Tuning a minibinder against a SpoU-type methyltransferase

The target is the tRNA/rRNA methyltransferase SpoU type domain-containing protein from Candidatus Dojkabacteria.

Target sequence: MKQLRGTELKRFNKQNSKHNFDILLILENIQYASNVAGIFRTADACGVQEIYLAGSSHTPPFGAKLQKASRSKEKRIPWKYFPNIDKAVKQARHKGYEVVGLELTDESQDIDEFISKNRNYKLAIIVGNEAQGLTNNALNNLDSAIYIPMFGKGASLNVGVSTAVLLYKLILK

Starting binder: EPIIEEITFTFDSLEELKEFMKKLKKEGVNFQPEDDDDDDEYYYYGTIEKDGKIYQIIIIVKNGKATVTIRIWNAEDLEEE

All structures and binding effects here are computed predictions, not measurements.

1. What does P2S+D35Y+R71T do? It is predicted to weaken binding greatly. In the starting binder, loop residue Pro2 rests on target Gln31 and Tyr32, Asp35 pairs with target Lys80, and Arg71 on strand 4 hydrogen-bonds to the target's Gly55 backbone. The mutant cannot be placed reliably, so which change matters most is unclear.

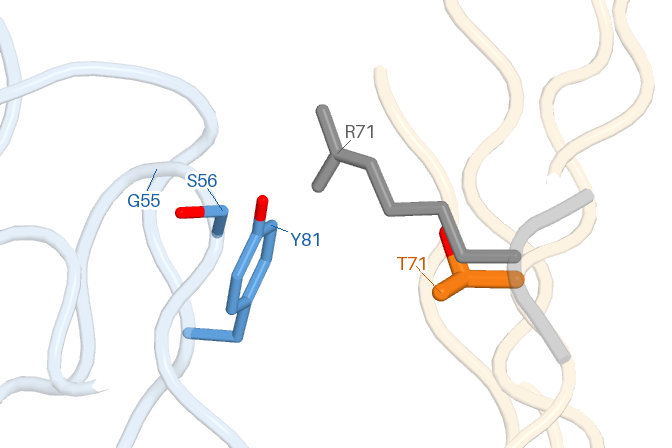
R71T near target Gly55, Ser56 and Tyr81, with the old side chain gray, the new orange and target residues blue. Only one of the repeated predictions is pictured each time, with dashes for its possible hydrogen bonds; the description keeps to bonds found in a majority of the models.

2. How about Y43E+Q56E+E80S? Predicted affinity decreases sharply, leaving no trustworthy pose. The binder's Tyr43, on strand 2, normally covers target Tyr81, Phe82 and Pro83, while its Gln56 bonds to the target's Ser57 backbone. Glutamate probably substitutes poorly for both a ring and a hydrogen-bond donor.

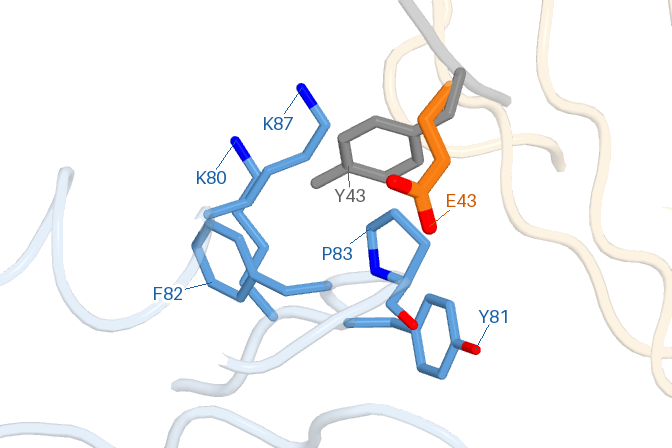
Y43E, overlaid on the earlier pose, near target Tyr81, Phe82 and Pro83.

3. What comes of I58L+E76D? The pair is expected to help and becomes the working design. On strand 3, Leu58 keeps isoleucine's contact with target Tyr81 and adds Pro83. In the binder's tail, Asp76 bonds to the target's Ala64 backbone, where the longer glutamate had no lasting partner. Either could explain the gain.

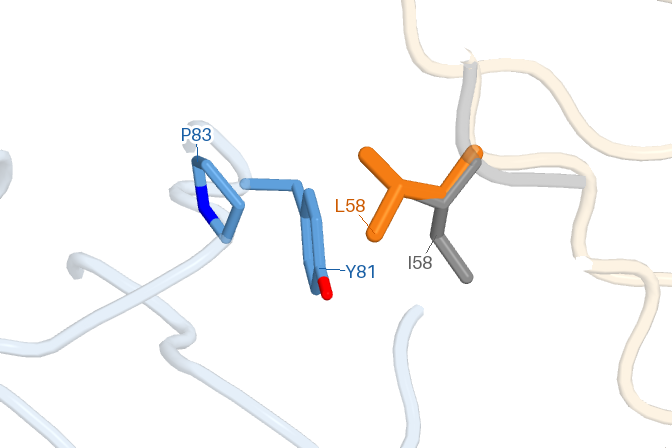
I58L beside target Tyr81 and Pro83.

4. Where does D37A+D39N+L78Y lead? Predicted affinity holds about level, and the working design stays. The binder's Tyr78 spreads over target Ala33, His58 and Leu66, but loop position 39 loses its salt bridges to target Lys87 and Lys90. These effects may cancel, or both may be minor.

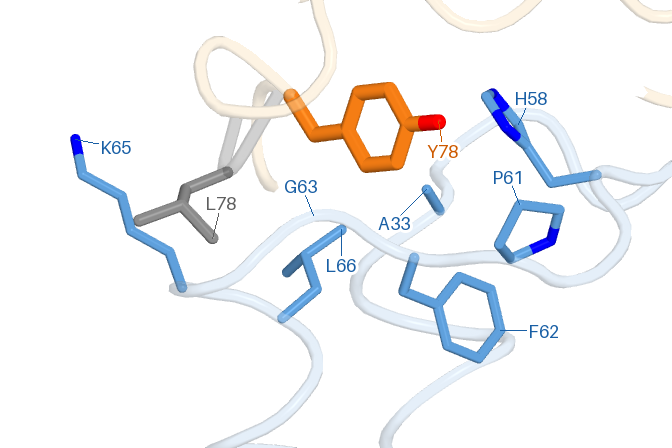
L78Y among target Ala33, His58 and Leu66.

5. And D39L+W73Y? This mutant is less likely to bind, by the model. The same salt bridges disappear, while Tyr73 on strand 4 meets target His58 as tryptophan did. Because the previous mutant tolerates losing those bridges, the cost may lie in a greasy loop leucine or the new hydroxyl.

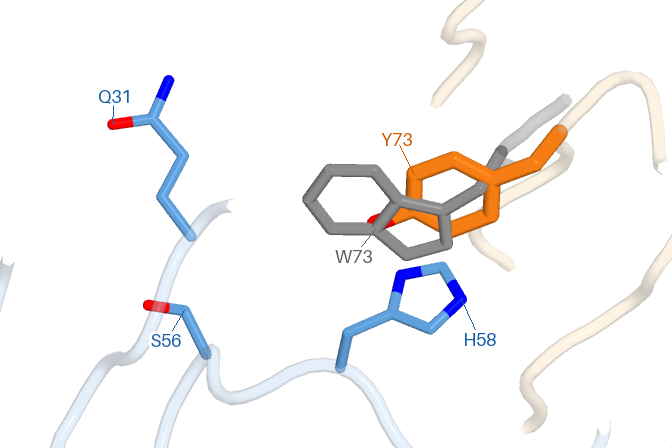
W73Y near target Gln31 and His58.

6. How does I54F+W73F+D77N fare? It is predicted to strengthen binding and is carried forward. Asp77 hardly reached the target, but Asn77 bonds to the backbone of target Gln31 and Ala33, plausibly because an amide donates hydrogen bonds where a carboxylate cannot. The binder's Phe54 and Phe73, on strands 3 and 4, both lean on target His58 and may share the credit.

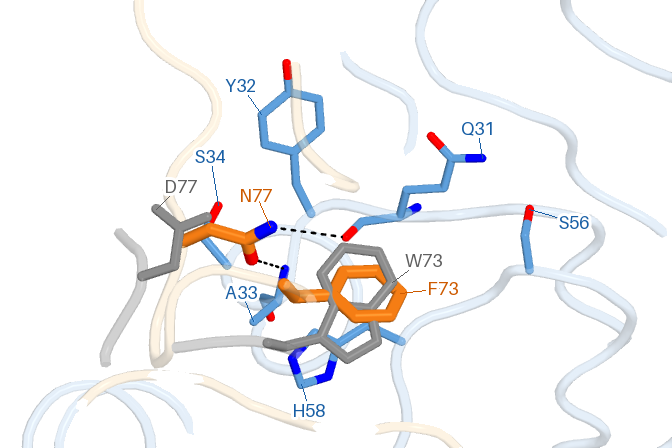
D77N and W73F with target Gln31, Ala33 and His58.

7. What about Y45F+N74R? Predicted binding is essentially unchanged, so the pair is set aside. On strand 2, Phe45 gives up tyrosine's hydrogen bond to target Thr59 but still lies against Thr59 and Tyr81, suggesting the hydroxyl is dispensable. Binder position 74 has no steady partner either way.

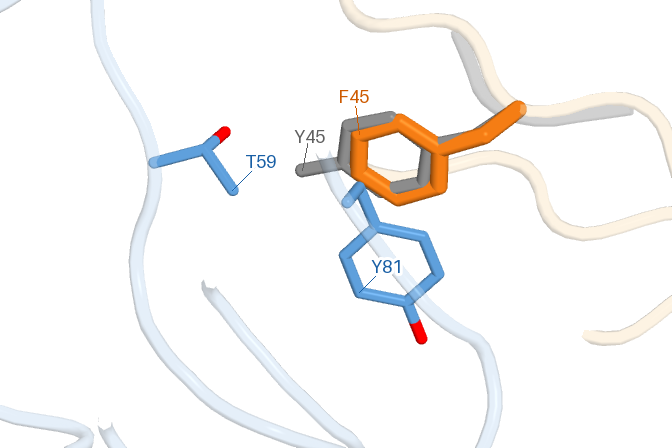
Y45F beside target Thr59 and Tyr81.

8. What happens with N74R+L78T+E80P? Predicted affinity increases, and all three changes join the working design. In the tail, Thr78 settles against target Ser34, which leucine only grazed, and Pro80 gains a contact with target Tyr32. Proline suits aromatic faces and may also stiffen the tail. The binder's Arg74 remains unengaged.

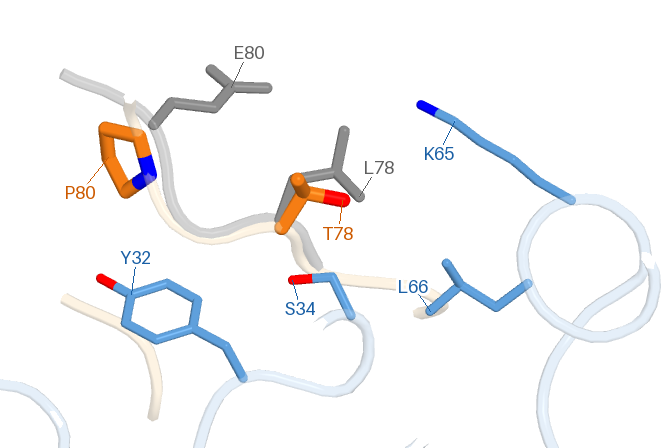
L78T and E80P near target Tyr32 and Ser34.

9. How does I3D+D35Y+Y45D compare? It is expected to hurt badly, and no dependable pose emerges. The changes replace the binder's Ile3, which touches target Gln31, its partner for target Lys80, and its ring against target Thr59 and Tyr81. Burying charge in that ring's place is probably costly.

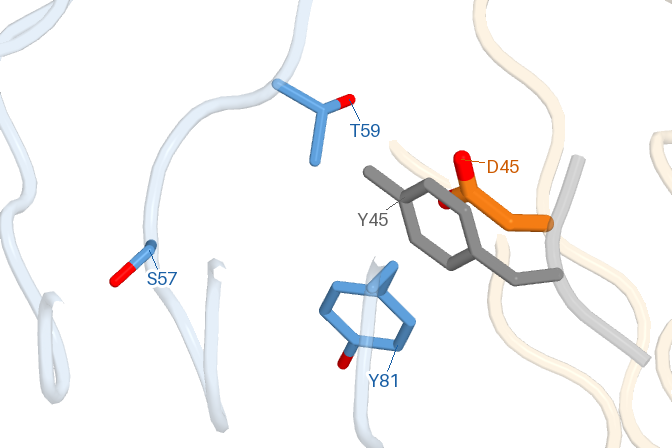
Y45D near target Ser57, Thr59 and Tyr81.

10. What follows from Y43W+E79P? Predicted affinity decreases steeply. Trp43 still covers target Tyr81 through Pro83 but lacks tyrosine's backbone hydrogen bond. In the tail, Pro79 loses glutamate's bonds to target Ser34, Asn35 and Asn158. Packing alone apparently cannot replace these polar contacts.

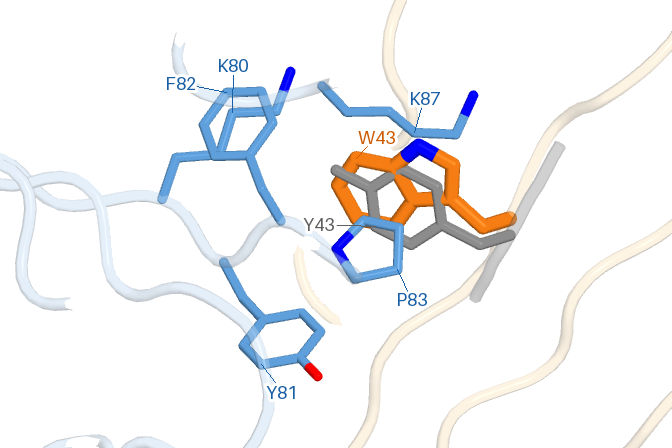
Y43W beside target Tyr81, Phe82 and Pro83.

11. What of I3T+Y45D+P80A? The mutant is far less likely to bind, by the model, and its placement is uncertain. The replaced side chains sat against target Gln31, Tyr81 and Tyr32, respectively. Aspartate at binder position 45 is again a suspect, though it is never tested alone.

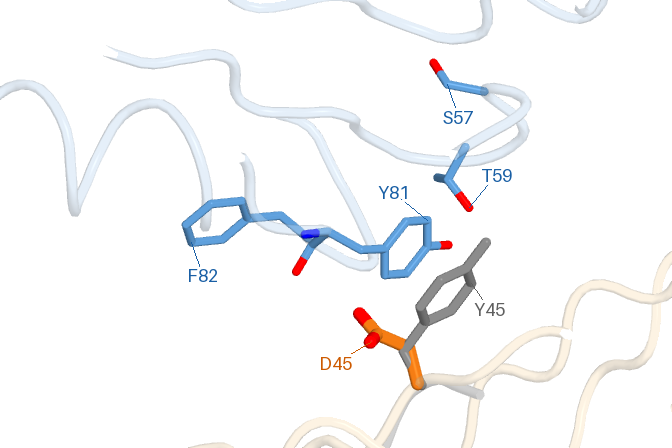
Y45D, overlaid on the earlier pose, near target Thr59 and Tyr81.

12. How does T47V+F54L+R71A turn out? These strand changes are predicted to weaken binding substantially. Val47 and Leu54 both reach target Pro61, but Ala71 abandons arginine's contacts with target Gly55, Ser56 and Tyr81, and the binder's Tyr43 loses some packing. Removing a long hydrogen-bond donor likely outweighs the added hydrophobic contact.

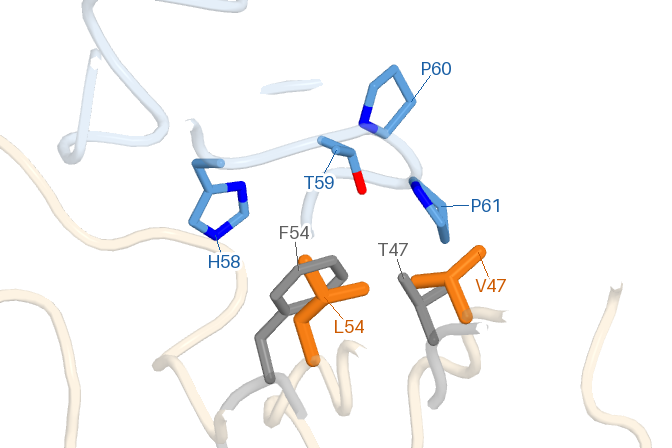
F54L and T47V near target His58 and Pro61.

13. What does F54Y+N77D+T78L bring? It is expected to hurt. Tyr54 adds hydrogen bonds to target Thr59 and Pro60, and Leu78 still meets target Ser34. Asp77, however, loses asparagine's bonds to the target backbone, perhaps because the carbonyl oxygens there repel its charge.

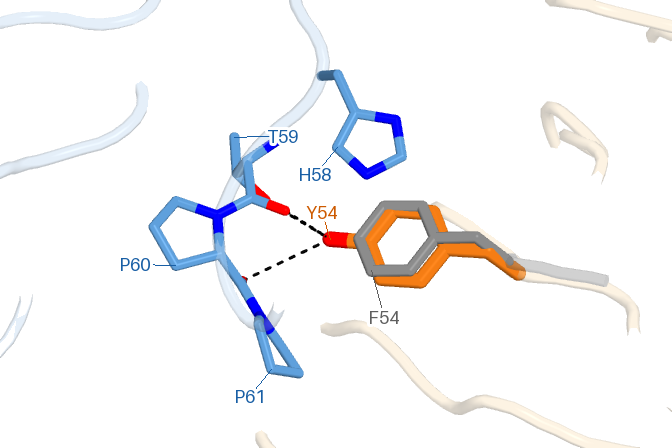
F54Y with target His58, Thr59 and Pro60.

14. And R71F+E79S? Predicted affinity decreases. Phe71 stays against target Ser56 but loses arginine's hydrogen bonds, and Ser79 falls short of target Asn35 and Asn158. Both retain contacts that the binder's earlier Ala71 and Pro79 lack, including serine's backbone bond to target Ser34, which may soften the loss.

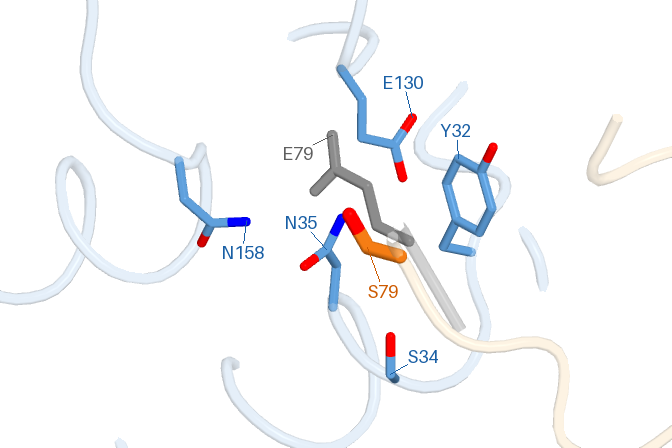
E79S near target Ser34, Asn35 and Asn158.

15. What if F73W+N77D restores two starting residues? That is predicted to weaken binding severely. Trp73 touches target Gln31 and His58 just as phenylalanine does, whereas Asp77 again lets go of the target backbone. The contacts point to the lost amide, though the bulkier ring may contribute.

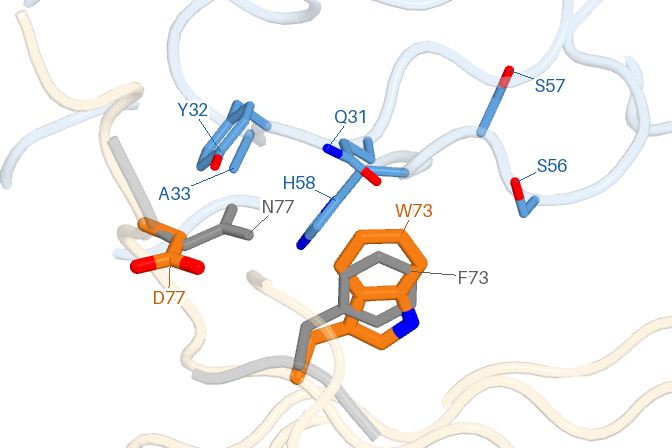
N77D and F73W near target Gln31, Ala33 and His58.

16. Where does E1M+Q32V+D35S land? It is less likely to bind, by the model. In the binder's loop, Val32 drops glutamine's bond to the target's Tyr81 backbone, and uncharged Ser35 forfeits the salt bridge to target Lys80. These losses probably matter more than binder position 1, which only brushes target Tyr32 either way.

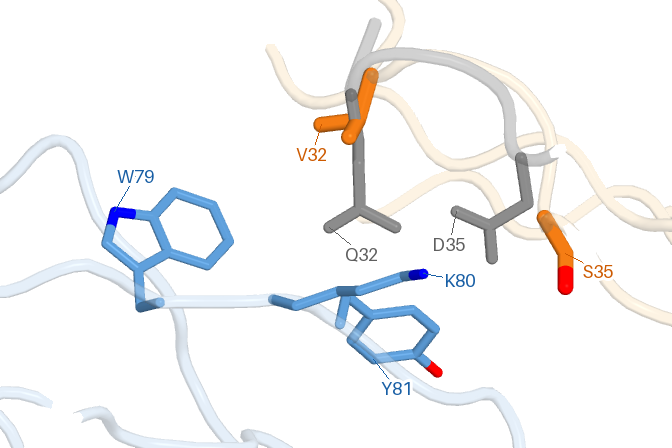
Q32V and D35S beside target Lys80 and Tyr81.

17. What is the effect of I3Y+Y45F+N77Y? It is expected to hurt considerably. Tyr77 keeps its main-chain bonds to target Ala33 and Ser34 but loses those of asparagine's side chain, and Tyr3 leaves target Gln31. Since Y45F appears tolerated in mutant 7, the two bulky tyrosines are the likelier causes.

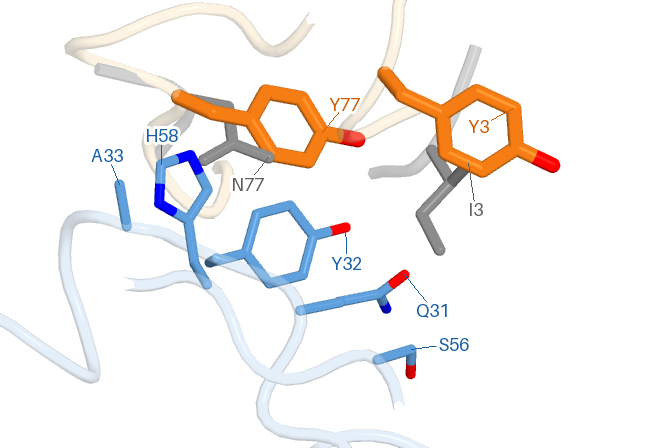
N77Y and I3Y near target Gln31, Tyr32 and Ala33.

The best design overall is mutant 8, which carries I54F+I58L+W73F+N74R+E76D+D77N+L78T+E80P. It has a confidently modelled interface and is far more likely to bind than the start, by the model.

Final sequence: EPIIEEITFTFDSLEELKEFMKKLKKEGVNFQPEDDDDDDEYYYYGTIEKDGKFYQILIIVKNGKATVTIRIFRADNTEPE

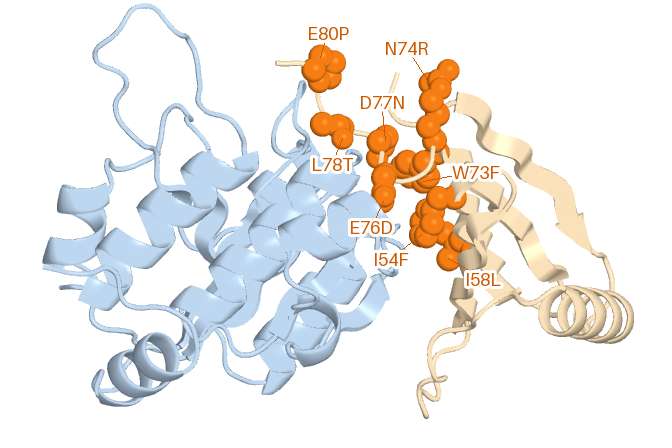
The final complex, with the target pale blue, the binder pale orange and changed side chains as orange spheres.

What does this target want from a binder? The predictions favor a tail rich in hydrogen bonds: Asp76 for the target backbone around Gly63 to Leu66, an amide at 77 for target Gln31 and Ala33, and a long glutamate at 79 for target Asn35 and Asn158. Compact Thr78 and Pro80 fit against target Ser34 and Tyr32, while the binder's Pro2 and Ile3 cover target Gln31.

Along the binder's strands, they favor Tyr43 and Leu58 against the target's Tyr81 to Pro83 stretch, an aromatic ring at 45, and phenylalanines at 54 and 73 beside target His58. The binder's Gln32, Gln56 and Arg71 supply hydrogen bonds to the target backbone, and its Asp35 pairs with target Lys80.

The predictions argue against acids at binder positions 43, 45 and 77, bulk at 77, and trading away the hydrogen bonds of 71 and 79. Because every mutant combines changes, each of these preferences remains an inference.